Design review of a nanobody against a TNase-like domain

The target is a TNase-like domain-containing protein from an Alphaproteobacteria bacterium, possibly one domain of a larger protein: MRQGWAAWTAQAVALAAAAWVFVAPAPATAQEATVSGRARALQADQIVIGTQRISLWGIDAPDPDQDRECVASNRVFYGCYTNAKRALEILVDLGPVECKDTGQKNYVNFPYMTCTMGGIDIAEDLVKSGWAFAFRLQTDKYVAAEATAKAAKKGMWQDGIRYTLPWEWREMNGRPLLGP

The starting binder is a 125-residue nanobody (VHH): QVQLVESGGGSVQAGGSLRLSCAASGRTSSNDDMAWFRQAPGKERENVAVILGDGGRTYYAESVKGRFTISRDNAKNTVYLQMNSLKPEDTAVYYCAAYVPEFIGGGGPEFKRYWGQGTQVTVSS

Residues are numbered sequentially along each chain, so binder positions do not follow an antibody scheme. Every structure and outcome here is a computed prediction, untested by experiment.

The site centers on a helical stretch of the target from T82 to L94, which presents polar T82, N83 and R86, then hydrophobic I90, L91 and L94 beside acidic D93. The loop from V76 to G79 lies on one side, and G118, I120 and D125 lie on the other.

In the starting design, binder V50 and Y59 in CDR2 cover the hydrophobic patch, while Y59 hydrogen bonds to target D125 and R57 forms a salt bridge with it. Binder D33 in CDR1 pairs with target R86. In CDR3, F111 rests against target T82, N83 and R86, and P109 against Y78. From the framework, N47 hydrogen bonds to target D93 and K65 to the backbone of G118. Each mutant is made from, and compared with, the best design so far, called the template. All mutations are in the binder.

L52I+F103I is predicted to be favorable for binding. In CDR2, L52 has no steady contact with the target, whereas I52 packs against target I90. Isoleucine branches closer to the backbone than leucine, which may put its bulk where the hydrophobic patch can use it. In CDR3, F103 only grazes target F77, and I103 loses even that. The new packing is the more obvious explanation, but the two mutations are not tested apart. Both are carried forward.

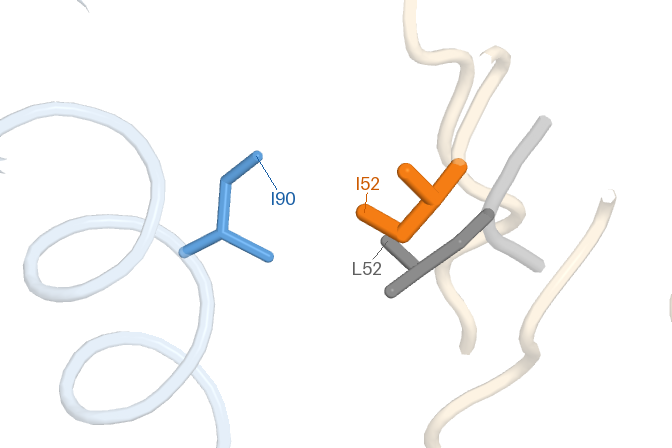
L52I beside target I90, with the old side chain in gray, the new one in orange and target residues in blue. Throughout, dashed lines are the polar contacts of just the one model drawn; some don't hold up in repeat predictions, and the text doesn't count them.

With P101L, predicted binding improves. This CDR3 proline makes no steady target contact, and the leucine just reaches target Y78 and T82. So light a touch may not be the whole explanation. Replacing proline also frees the backbone, which could help the loop settle against the target. The mutant becomes the template, and in it binder I103 and P109 both lie against target F77.

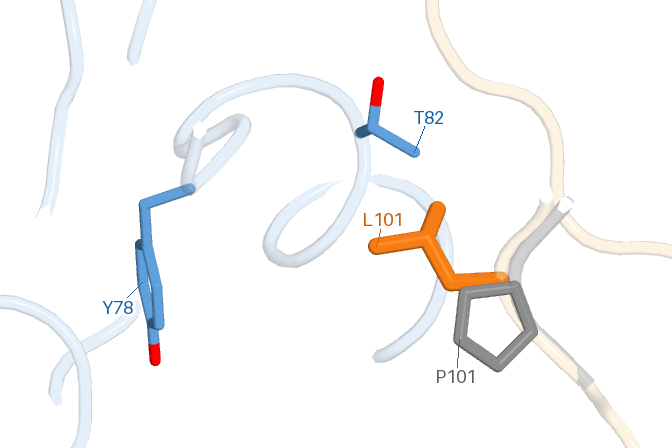
P101L with target Y78 and T82.

The D33Q mutant is predicted to associate about as readily as the template. The CDR1 aspartate forms a salt bridge with target R86, and the glutamine instead hydrogen bonds to that arginine and packs against it. A neutral polar partner therefore appears to serve R86 about as well as a charged one. The template keeps D33.

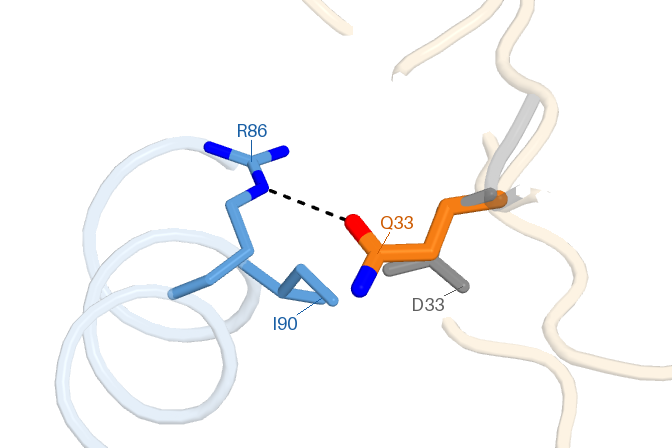
D33Q with target R86 and I90.

R57S+I103K is a large loss for predicted binding. In this template, binder R57 only brushes target S129, and serine makes no steady contact. I103 packs on target F77, while the lysine merely skims V76 and F77. Trading a hydrophobic side chain for a charged one beside these nonpolar residues is a plausible cost. So is removing an arginine that can pair with target D125, as it does in the starting design. The result does not separate the two, and neither mutation is kept.

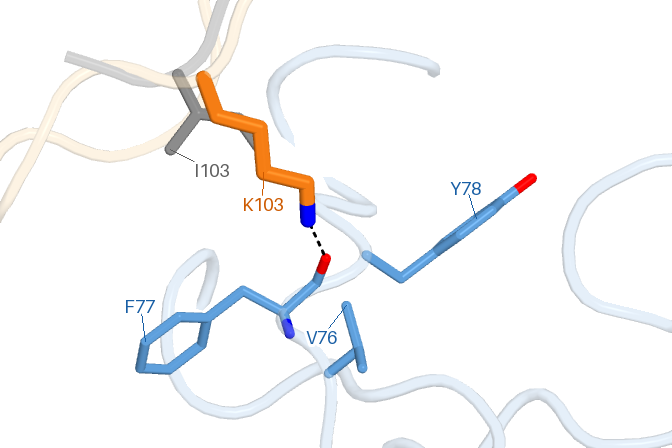
I103K with target V76, F77 and Y78.

Per the model, binding after Y59W moves sharply downward. The CDR2 tyrosine lies across target I90, L91, L94 and I120, and both packs against and hydrogen bonds to D125. With tryptophan, the binder has no reliable placement on the target, so there are no new contacts to read. The larger double ring probably does not fit the space that tyrosine fills. Y59 stays.

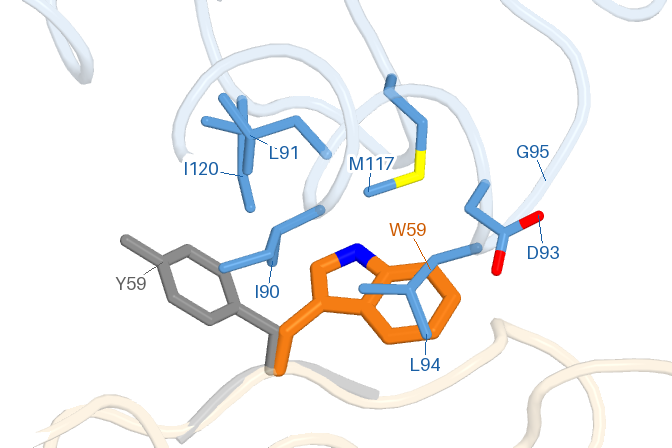
Y59W laid onto the earlier design's pose, with target residues including I90, L91, L94 and I120.

P109I+R113E, both in CDR3, is predicted to be strongly unfavorable for binding. In the template, P109 packs on target F77 and T82, and R113 lightly touches target D93. The mutant yields no dependable pose. Glutamate would put a negative charge near D93, and isoleucine, branched next to the backbone, may suit this part of the loop poorly. Either could be responsible, and both are dropped.

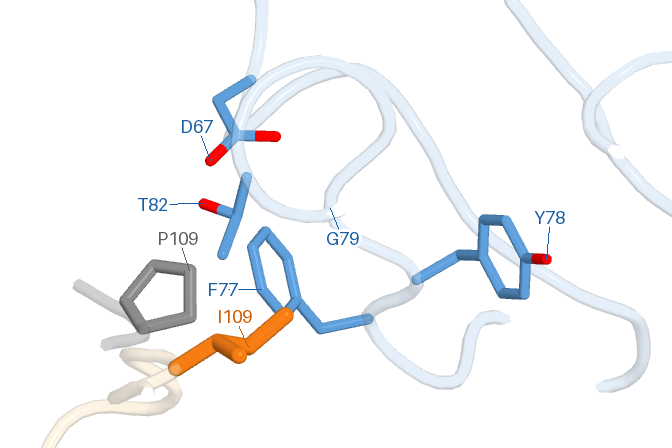
P109I laid onto the earlier design's pose, with target D67, F77, Y78, G79 and T82.

Modelled binding with D54T+Y59F, both in CDR2, worsens greatly. Neither aspartate nor threonine at position 54 makes steady contact with the target. F59 still packs on target I90, L91 and L94, but it loses I120 and D125, including the hydrogen bond, and the binder shifts on the target. The missing hydroxyl may contribute, but D54T could also alter the shape of CDR2 without touching the target, so the loss cannot be assigned to that bond. The template is unchanged.

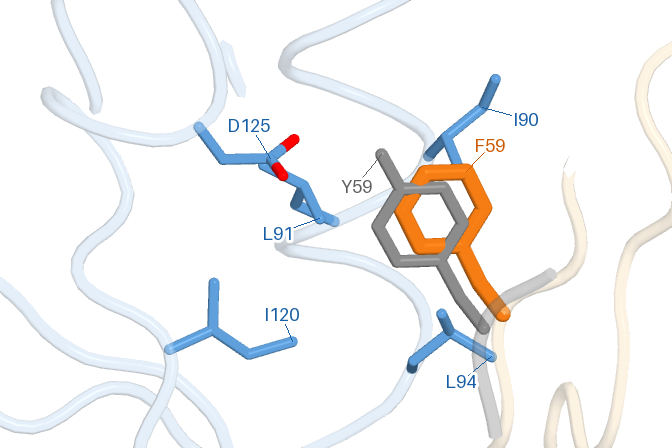
Y59F with target I90, L91, L94, I120 and D125.

The V50Y+I103Y mutant is expected to associate far less readily than the template. Binder V50 packs on target I90 and L94, and I103 on F77. With both replaced by tyrosine, the model cannot place the binder with confidence. Valine sits close against the helix, where a much larger ring could plausibly force the surfaces apart, though this pair alone does not show which mutation is at fault. The mutant is set aside.

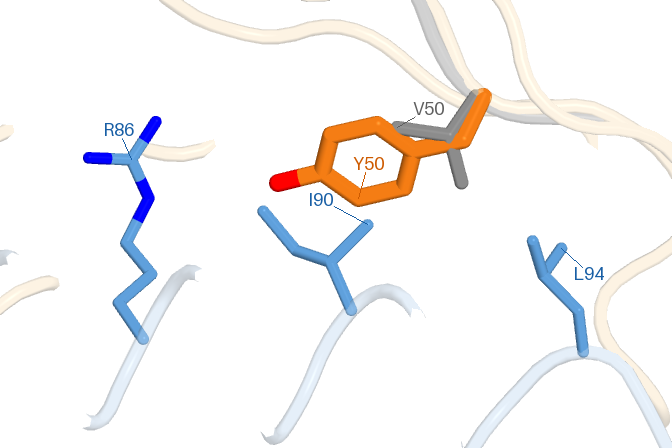
V50Y with target R86, I90 and L94.

L101M is binding-neutral in the prediction. Leucine grazes target Y78 and T82, and methionine grazes Y78 and N83. Elsewhere in CDR3, P109 loses its packing on target F77, at no evident overall cost. Position 101 seems to accept either flexible hydrophobic side chain, as suits a residue with only marginal contacts. L101 is retained.

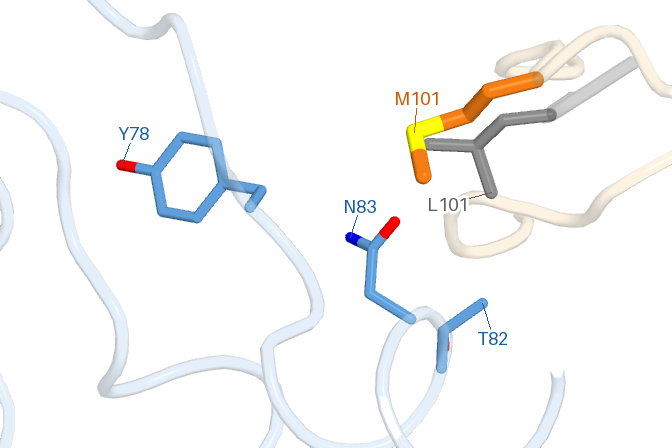
L101M with target Y78, T82 and N83.

After I103Y+P109L, computed binding moves upward relative to the template. Where I103 packs on target F77, Y103 hydrogen bonds to the backbone of that residue. L109 keeps the proline's packing on target T82 and gives up F77. Tyrosine combines reach with a polar tip, which suits an exposed loop backbone, but the gain belongs to the pair. Since Y103 is accommodated here, V50Y becomes the likelier cause of the loss with V50Y+I103Y. Likewise, position 109 does not require proline, so the P109I+R113E loss more likely reflects isoleucine's shape or the charge reversal. Both mutations enter the template.

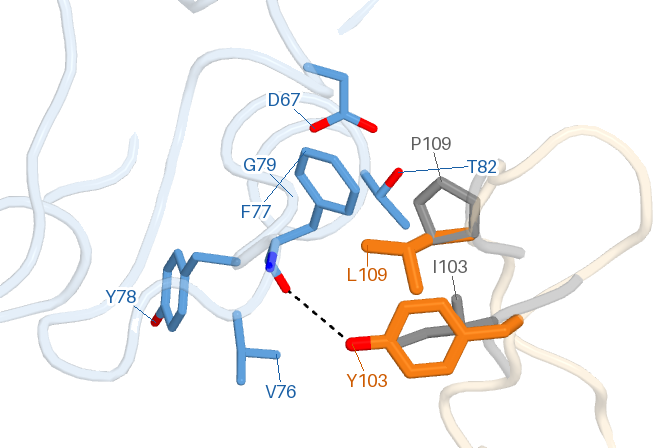
P109L and I103Y with target D67, V76, F77, Y78, G79 and T82.

G107Y is unfavorable for predicted binding. The CDR3 glycine lies just within reach of target R68, and the tyrosine adds only a glancing contact with F77. These contacts do not explain the decline. Position 107 sits in a run of glycines, and the loop may need a backbone shape that a bulky residue adopts less easily. G107 stays.

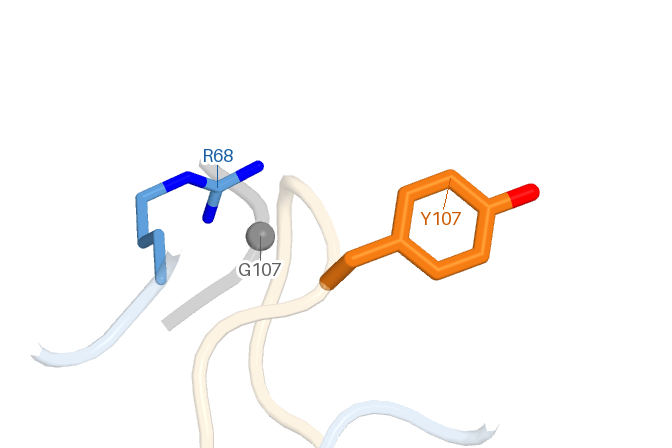
G107Y with target R68.

With R113K, predicted binding holds. Binder R113 makes only a faint contact with target D93, and the lysine has no steady contact at all. That touch is apparently dispensable. Because lysine keeps the positive charge, the result leaves open whether charge matters here. The template keeps R113.

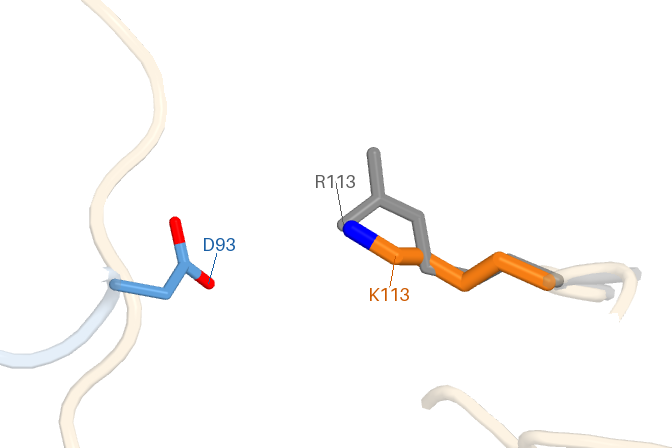
R113K with target D93.

The Y103F+F111P mutant is modelled as associating far less readily than the template. Phenylalanine at 103 lacks the hydroxyl, and the hydrogen bond to the target F77 backbone disappears with no steady contact in its place. F111 packs on target T82, N83 and R86, whereas P111 ends up against F135, L137, W167 and L177, with the binder in a different pose. Those new contacts signal departure from the site. Proline removes a broad aromatic surface and constrains the backbone, so it is a likely contributor, although both CDR3 contacts are lost together. Neither mutation is carried forward.

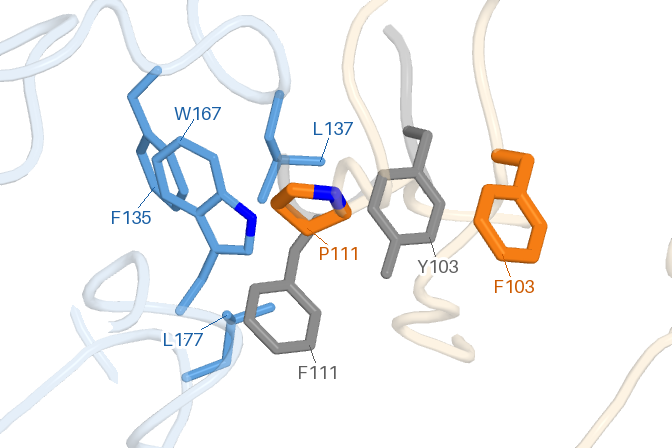
F111P and Y103F, with the old binder laid onto the new pose and target F135, L137, W167 and L177 drawn.

Y59L is predicted to be neutral for binding. Tyrosine packs on target I90, L91, L94 and D125 and hydrogen bonds to D125, while leucine retains only L94. Binder K65 also loses its hydrogen bond to the target G118 backbone. The contacts do not explain why so much can go at no clear cost. The result does suggest that neither the ring nor the D125 hydrogen bond is essential in this template, a further reason not to blame the D54T+Y59F loss on the hydroxyl alone. Y59 is kept.

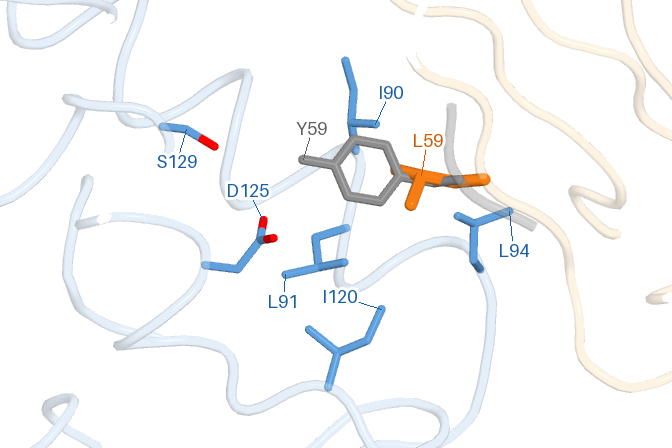
Y59L with target I90, L91, L94, I120, D125 and S129.

D33Q+Y59T is a large predicted loss for binding. In this template, binder D33 only brushes target R86 and I90, while Y59 spans the hydrophobic patch and bonds to D125. The mutant has no trustworthy pose. D33Q alone is neutral in an earlier template, which points toward Y59T without isolating it. Threonine is shorter and more polar than leucine and may leave the patch poorly covered. Both mutations are discarded.

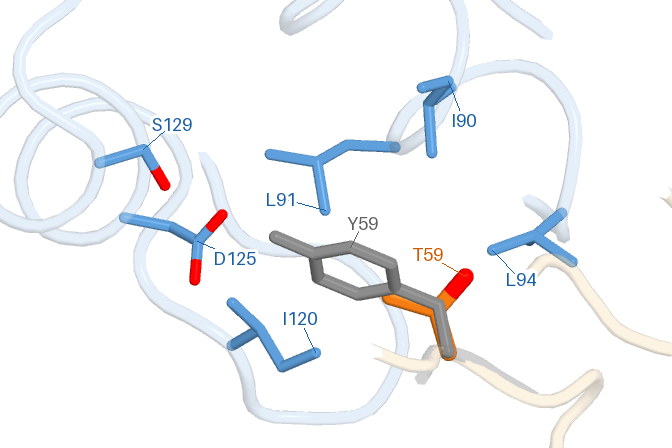
Y59T laid onto the earlier design's pose, with target I90, L91, L94, I120, D125 and S129.

The best design overall is the I103Y+P109L mutant, which differs from the start by L52I+P101L+F103Y+P109L. It is predicted to bind far better than the starting nanobody, with a confidently modelled interface. Its sequence is: QVQLVESGGGSVQAGGSLRLSCAASGRTSSNDDMAWFRQAPGKERENVAVIIGDGGRTYYAESVKGRFTISRDNAKNTVYLQMNSLKPEDTAVYYCAAYVLEYIGGGGLEFKRYWGQGTQVTVSS

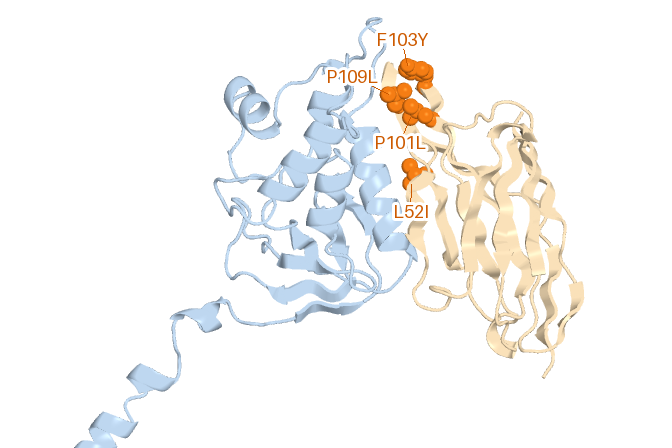
The final complex, with the target in pale blue, the binder in pale orange and side chains that differ from the start as orange spheres.

The predictions favor a binder that covers target I90, L91 and L94 with closely fitting hydrophobic side chains: valine at 50, isoleucine at 52 and tyrosine at 59, where leucine is also tolerated. Around that patch, the best design pairs binder R57 and Y59 with target D125, N47 with D93, and K65 with the G118 backbone, though the Y59 and K65 hydrogen bonds appear dispensable.

In CDR3, they favor aromatic F111 against target T82, N83 and R86, with binder Y99 also on R86. Leucine at 109 covers T82, tyrosine at 103 bonds to the F77 backbone, and the backbone of binder G106 bonds to target R68. Position 101 suits leucine or methionine, 33 accepts aspartate or glutamine, and 113 accepts arginine or lysine.

The clearest things to avoid are tryptophan at 59 and tyrosine in place of G107, each predicted to weaken binding on its own. V50Y, Y59T and F111P are probable liabilities, seen only in pairs. R57S+I103K, P109I+R113E and D54T+Y59F are also disfavored, with the responsible mutation in each unresolved.